# Minibinder design against a YHS domain-containing protein

The target was a YHS domain-containing protein from Pseudomonadota.

Target sequence: MKYWFGLILFFFSTFTMAQDPIYTGTFSNKALDGYDTVAYFTEGKPVKGAAQFKTEYQGAEWLFASQQNLDAFLADPEKYAPQYGGYCAWAVSEKKDFAPGDPQYWAIEDGKLYLNYNNKIKGLWEKDRAHHIAQGDQNWPALIGTSE

Starting binder sequence: VRKYKRALARLDKQIRRQLRKARNALREFRAWIYFNGIEYNEKNPRKQRRRVRNFRRKMRRLFRILRKLRRSKRRVKRLMRRARRRLAKKKKQ

In silico complex, binder last:
């Protein structure tokens, strides 16, 4: 463990780090692992997108299950894109840090989509949504280096 | 010389992408460390060793790809220097 961590820390210390505003997996550039972000609002469940209905937004590839959903996203991406770039909402709130959001562990509150790392972390986030959202909203601008 | 400049730009973009993937893989591993204490409230040595092995395998693959890209970049730079010397020789004639 220690040799591998030392090498990784050395590499990261030599780069100017820009944060990716949208979480994608290690070997993919797909937001939400290719799940349709609009479908959470219209169908209330995770739905896989298709390669034929896609767009680029904030440096990531977004897939949709239909032309209708793609068009809806293009008209108002901020309405449908997950909060905090699809990173884990609990981590943004309670750790002030980036962690993977999982498309299966989602919630909509006040018309906004949130993702969490796994079922247990979603449960912790759910125990006090208002608190975690308020903290996440406060922490997020500093995490991505955006001045608002 | 122009074609080599375009090839270098493409390689630099690919290298930046691989470095982003390495950063994301590290973030995923750190997230697992943090959440392991919350989710299970225990330290399982076999599970930790498996996660470390999986992380090392992922990083090894990413660095292998990065090595190939950097090797290609060095090769293109050498070709570009040779092309520039030929152009400079032609201009003197």
């Amino acid at each position: 463990m220690k040799y591998w961590f030392g090498l990784i820390l050395f590499f990261f210390s030599t780069f100017t780090m820009a944060q990716d505003p949208i979480y994608t997996g290690t070997f993919s550039n797909k937001a939400l692992d290719g799940y349709d972000t609009v479908a959470y609002f219209t169908e209330g469940k995770p739905v896989k997108g298709a390669a034929q209905f896609k767009t680029e937004y904030q440096g990531a590839e977004w897939l949709f299950a239909s032309q209708q959903n793609l068009d809806a996203f293009l008209a108002d991406p901020e309405k449908y894109a997950p909060q905090y770039g699809g990173y884990c909402a609990w981590a943004v709130s309670e750790k002030k840090d980036f962690a993977p959001g999982d498309p299966q562990y989602w919630a909509i509150e006040d018309g906004k989509l949130y993702l969490n790392y796994n079922n247990k972390i979603k449960g912790l986030w759910e125990k006090d949504r208002a608190h975690h959202i308020a903290q996440g909203d406060q922490n997020w601008p500093a995490l991505i280096g955006t001045s608002e | 010389v122009r074609k080599y400049k375009r090839a270098l730009a493409r390689l630099d973009k690919q290298i930046r992408r691989q470095l982003r993937k390495a950063r994301n893989a590290l973030r995923e591993f750190r997230a697992w460390i943090y959440f392991n204490g919350i989710e299970y409230n225990e330290k399982n040595p076999r599970k930790q060793r498996r996660r470390v092995r999986n992380f090392r395998r992922k990083m090894r693959r990413l660095f292998r790809i990065l090595r190939k890209l950097r090797r290609s970049k060095r090769r293109v730079k050498r070709l570009m220097r040779r092309a520039r010397r030929r152009l400079a020789k032609k201009k003197k004639q």

Every structure and binding outcome here came from prediction, and none was measured.

Step 1. The first swap was D12->R, in the binder's first helix, where the aspartate had no steady contact with the target. Predicted binding held level with the starting design, which remained the baseline. The arginine found no partner either, although binder R27 now packed on target Q19. The charge reversal probably mattered little because it lay outside the interface.

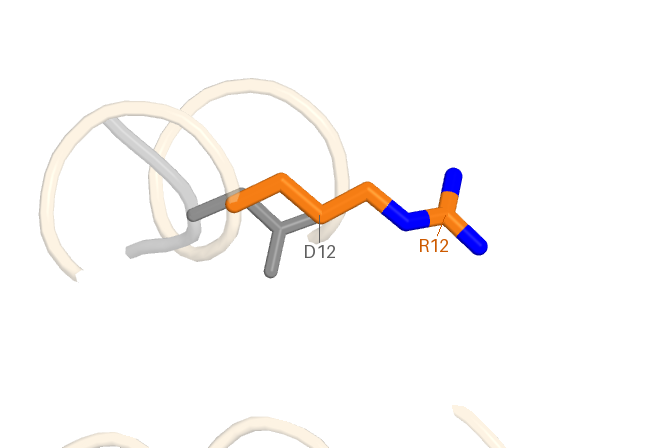
Binder swap D12->R, with no target residue near enough to draw; close-ups show the old side chain in gray, the new one in orange and target residues in blue. Here and below, any dashes link polar atoms that lie close in one sampled model; only those that persist from model to model count as bonds in the text.

Step 2. R23->F replaced a first-helix arginine that packed on target F12 and hydrogen-bonded to the backbone of target A18. In silico, the swap left affinity about the same, and it was not kept. The phenylalanine packed on target M17 instead, and binder R30 formed a salt bridge with target D97. A ring cannot supply the arginine's hydrogen bond, but the new contacts may have offset that loss.

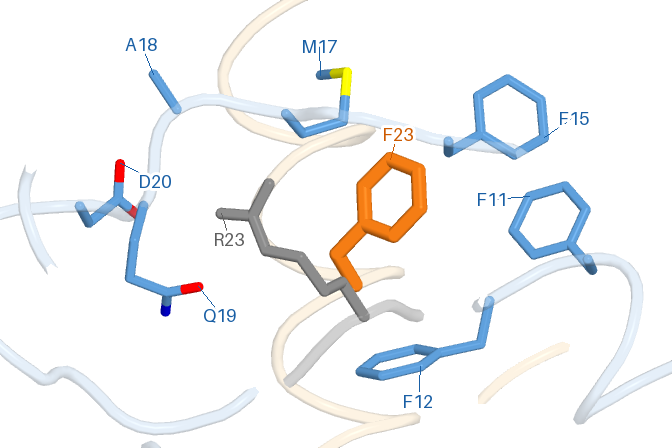
Binder swap R23->F, with target F12, F15, M17, A18 and D20.

Step 3. In the binder's second helix, R56->Y changed a residue that lay against target W4. The change made no appreciable difference to predicted affinity, so the baseline stayed. The tyrosine made no lasting contact with the target. Arginine can stack favorably on tryptophan, but this pairing apparently contributed little.

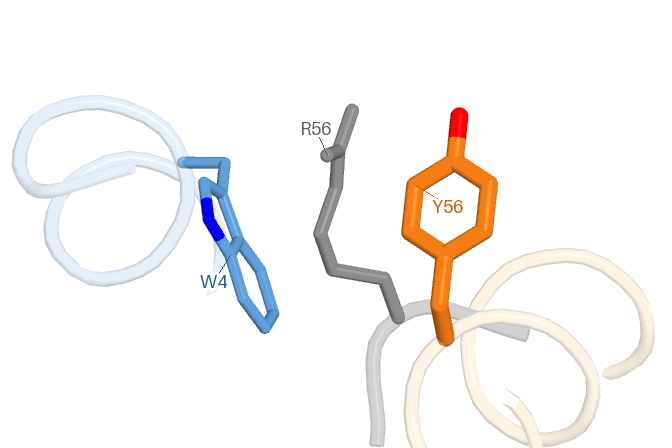
Binder swap R56->Y, with target W4.

Step 4. W32->F shrank a first-helix aromatic residue that only grazed target Y117. Modelled binding was steady against the baseline, and the swap was dropped. The phenylalanine brushed Y117 just as lightly, and the salt bridge from binder R30 to target D97 appeared again. With so little of either ring against the target, its size probably counted for little.

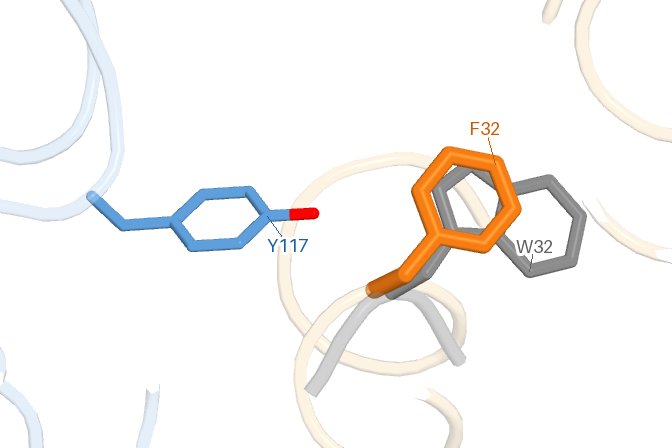
Binder swap W32->F, with target Y117.

Step 5. Y40->S and M59->Q were made together. Binder Y40, in the first helix, just reached target K120, while M59, in the second, packed on target W4 and I8. The pair was computed to leave affinity essentially unaltered and was not carried forward. The serine still skimmed K120, and the glutamine made only a glancing contact with target F10. Losing the methionine's nonpolar packing had no evident cost, which suggested that this patch was not an anchor.

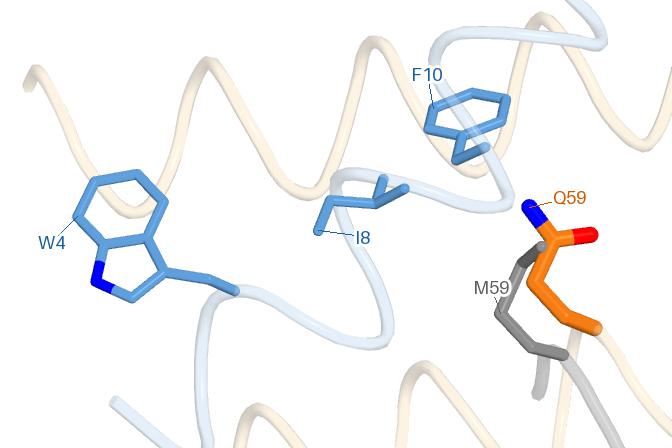
Binder swap M59->Q, with target W4, I8 and F10.

Step 6. F55->H put a smaller, more polar ring in place of a second-helix phenylalanine that rested on target I8. The expected affinity barely moved, and the baseline was retained. The histidine had no steady partner, the binder shifted on the target, and binder E28 gained packing on target Y23. Either the I8 contact was dispensable or the adjusted pose made up for it.

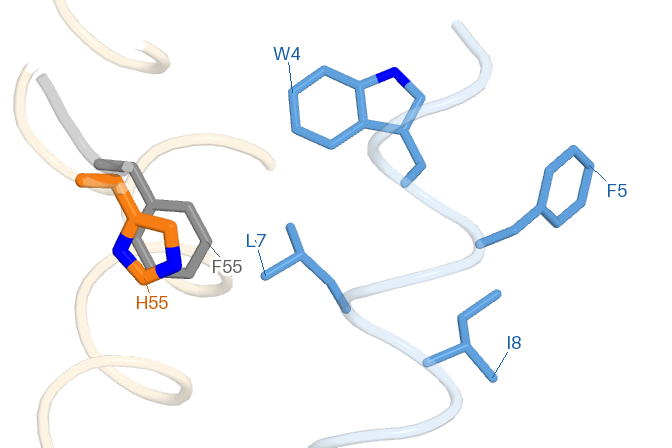
Binder swap F55->H, with target W4, F5, L7 and I8.

Step 7. E39->Q removed the charge from a first-helix residue that had no consistent target contact. Predicted binding matched the baseline, so the swap was set aside. The glutamine packed on target K120 and binder R30 again paired with target D97, while binder L62 lost its contact with target T26. These gains and losses may have roughly cancelled.

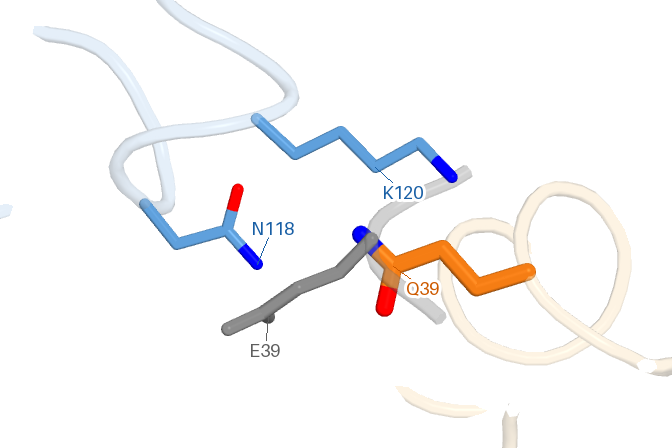
Binder swap E39->Q, with the old binder laid onto the new pose and target N118 and K120 drawn.

Step 8. F29->Y was combined with M59->L. Binder F29, in the first helix, packed on target F5, and M59 lay on target W4 and I8. In the model, affinity stayed about where it was, and neither swap was kept. The tyrosine had no steady contact, the leucine only brushed W4, and the salt bridge between binder R30 and target D97 returned. As in step 5, loosening the hold on the target's hydrophobic N-terminal segment seemed to cost little.

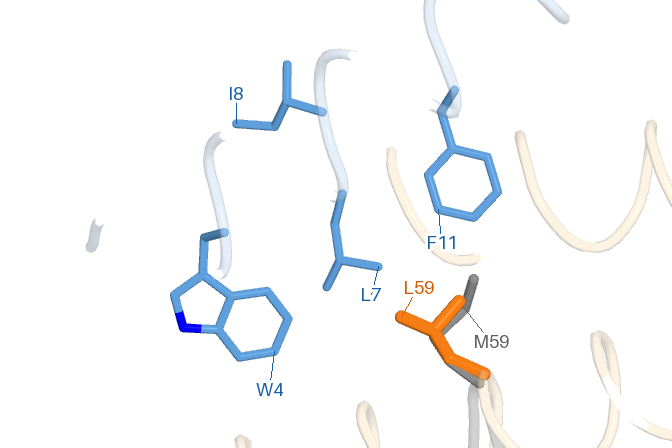
Binder swap M59->L, with target W4, L7, I8 and F11.

Step 9. F29->Y was tried again, now with I38->L. Binder F29 touched target F5, whereas I38, further along the first helix, had no regular partner. Together the changes had no clear effect on predicted affinity, and the starting design was still the baseline. This time the tyrosine stayed on F5, and the leucine just reached target W90. Both swaps were conservative and probably added too little buried surface to matter.

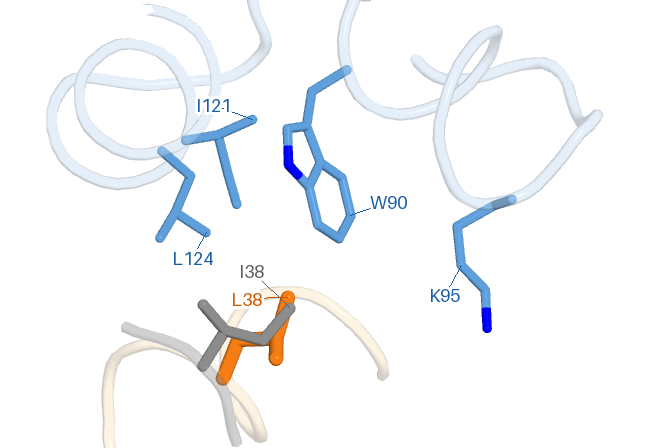
Binder swap I38->L, with target W90, K95, I121 and L124.

Step 10. K58->L replaced a second-helix lysine that hydrogen-bonded to target T26 and packed on both T26 and F27. Predicted binding improved, and this design became the baseline. The leucine packed on F27 alone, and the pose shifted. In the binder's first helix, R20 gained a hydrogen bond to target N29, N24 packed on target T26, and R27 packed on target Y87. In the second, R61 left target F27, and L62 left both T26 and F27. Leucine can cover an aromatic ring without burying a charge, which may explain the gain, though the reseating of the first helix could have mattered as much.

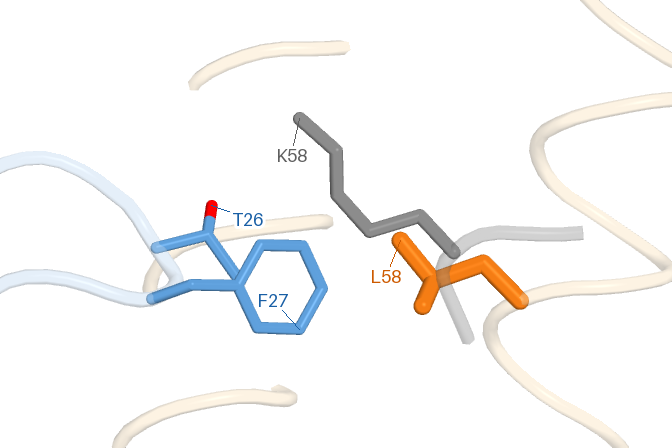
Binder swap K58->L, with target T26 and F27.

Step 11. A25->S and A31->F changed two small residues in the binder's first helix. The backbone of A25 hydrogen-bonded to target T26, and A31 packed on target A99. In silico, the pair lowered affinity sharply, and both were discarded. The complex could no longer be modelled with confidence, so there were no new contacts to read. A phenyl ring may not have fitted where a methyl group met A99, and serine may have disturbed the helix or the close approach to T26. Neither swap was tested alone, so the loss could not be assigned to one.

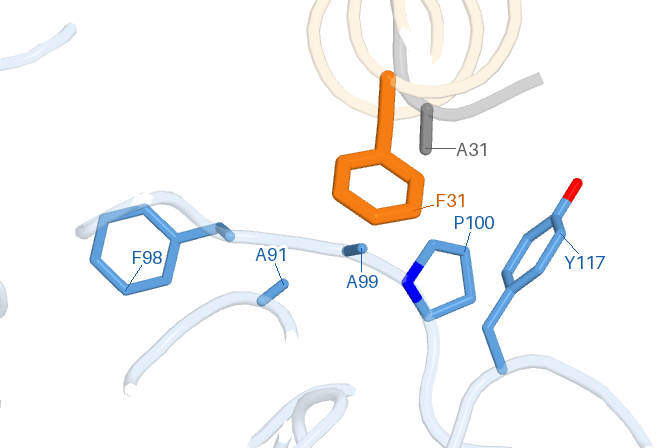
Binder swap A31->F, with target A91, F98, A99, P100 and Y117.

Step 12. R23->L returned to the position from step 2. In the current baseline, this arginine hydrogen-bonded to the backbone of target A18, packed on A18 and Q19, and formed a salt bridge with target D20. The change greatly decreased predicted affinity and was rejected. No reliable pose emerged. Leucine could make neither polar interaction, which was the likely cost. Phenylalanine had been tolerated here, but that was before the pose shifted, when there was no D20 salt bridge at this position to lose, and its larger ring had also found target M17.

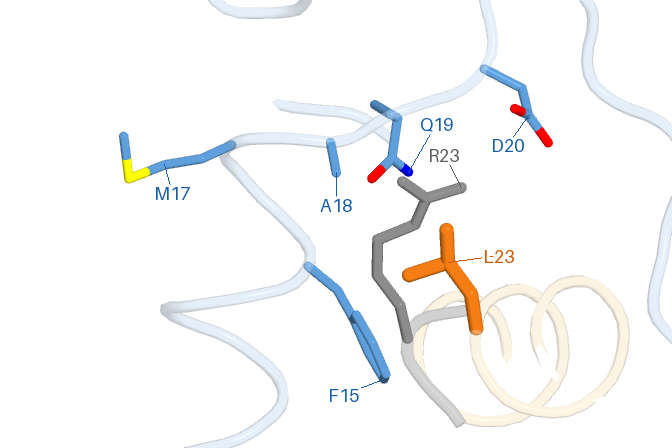
Binder swap R23->L, with target F15, M17, A18, Q19 and D20.

Step 13. E42->Q neutralized a first-helix glutamate that made no steady contact with the target. Computed binding improved over the baseline, and the swap joined K58->L in the new one. The glutamine had no steady partner either, so the contacts did not explain the gain.

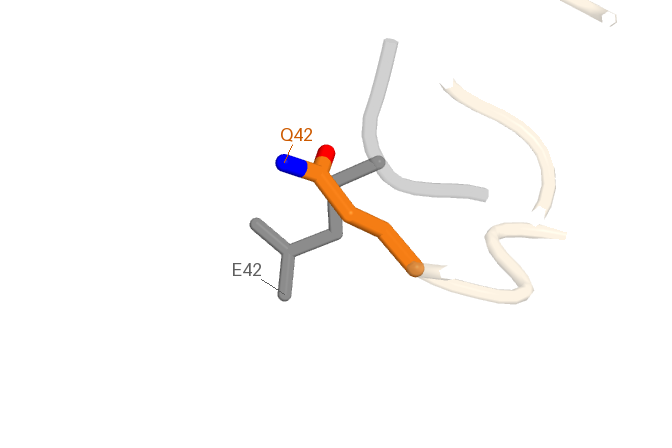
Binder swap E42->Q, with no target residue near enough to draw.

Step 14. K21->Q and N24->F were made on neighboring turns of the binder's first helix. K21 packed on target F27, and N24 on target T26. The pair was predicted to raise affinity, and both were carried forward. The glutamine packed on T26 and hydrogen-bonded to its backbone, while the phenylalanine lay against target D20, Y23, G25, T26 and Y87. The pose shifted again, with binder R20 bonding to the backbone of target S28 and the backbone of binder A25 to target T26. Binder R27 formed a salt bridge with target D20 but lost its packing on target Y23 and Y87 and its hydrogen bond to the T24 backbone. The ring plausibly filled a hollow beside the tyrosines while the amide satisfied exposed loop backbone, but the two contributions were not separated.

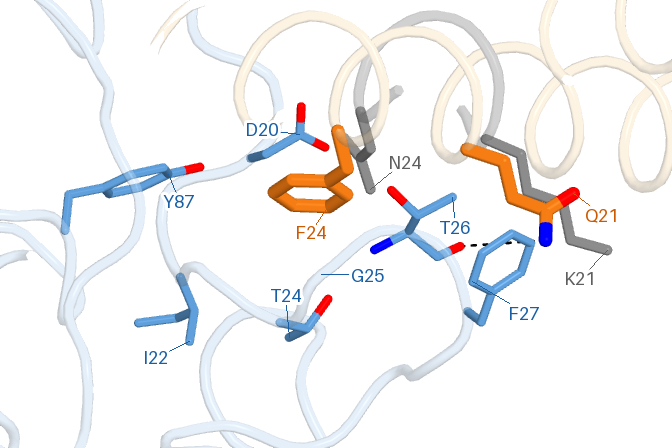
Binder swaps N24->F and K21->Q, with target D20, G25, T26, F27 and Y87.

Step 15. A22->L enlarged a first-helix alanine that had no persistent target contact. The change did not noticeably alter modelled affinity, so the baseline kept its alanine. The leucine also failed to engage the target. There was apparently room for extra bulk here, but little for it to grip.

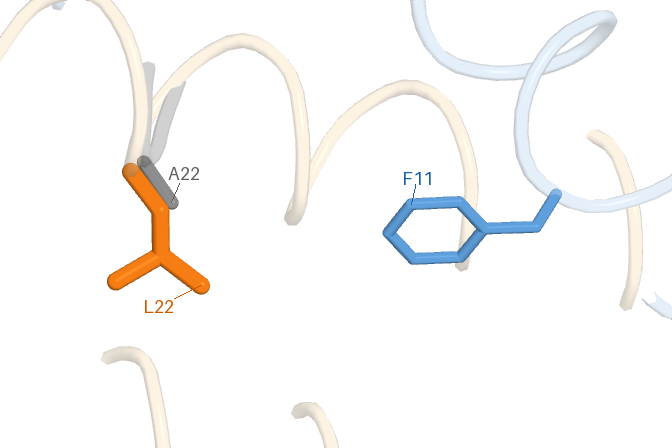
Binder swap A22->L, with target F11.

Step 16. A22->M was paired with R27->V, both in the binder's first helix. A22 had no steady partner, while R27 packed on target D20 and F98 and formed a salt bridge with D20. Predicted binding improved, and the pair entered the baseline. The methionine made no steady contact, the valine packed on target F98 and A99, and binder R20 gained packing on target D20. A compact nonpolar side chain probably suited the F98 and A99 surface, and other binder arginines still paired with D20. The contacts and step 15 pointed toward the valine, but it was never tested alone.

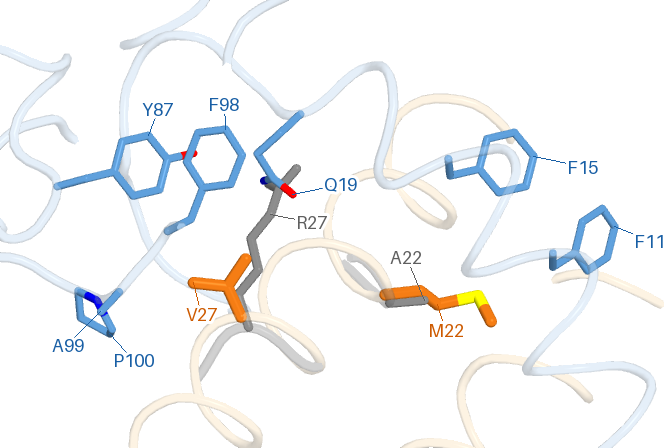
Binder swaps R27->V and A22->M, with target F15, Y87, F98, A99 and P100.

The best design overall came from step 16 and carried K21->Q, A22->M, N24->F, R27->V, E42->Q and K58->L. Its interface was modelled with confidence, and its predicted binding was far better than that of the starting design.

Final binder sequence: VRKYKRALARLDKQIRRQLRQMRFALVEFRAWIYFNGIEYNQKNPRKQRRRVRNFRRLMRRLFRILRKLRRSKRRVKRLMRRARRRLAKKKKQ

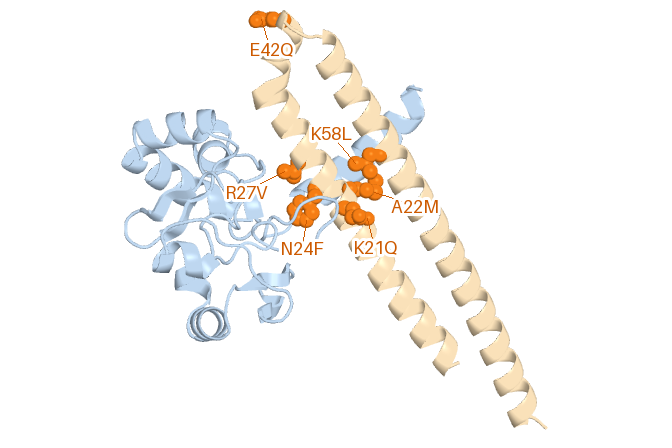
The whole final complex, with the target in pale blue, the binder in pale orange and the side chains that differ from the start as orange spheres.

The predictions favored a binder whose first helix lay along the target's loops, with aromatic or compact nonpolar side chains at the core. Binder F24 sat against target Y23 and Y87, V27 on target F98 and A99, and A31 on target A99 and Y117. Binder Y34 and F35, never varied, covered target W90, with F35 also reaching Y117 and I121. From the second helix, leucine was preferred to lysine at position 58, against target F27.

Around this core, the models favored polar partners. Binder R20 and R23 paired with target D20, and R30 with target D97. Binder Q21, E28 and the A25 backbone hydrogen-bonded to target T26, with E28 also bonding to target Y23. The changes to avoid were leucine at binder position 23 once its arginine paired with D20, and the combination of serine at 25 with a bulky ring at 31. Contacts from binder positions 29, 55, 56 and 59 to the target's N-terminal segment appeared dispensable, and none of the swaps tried there brought a predicted gain.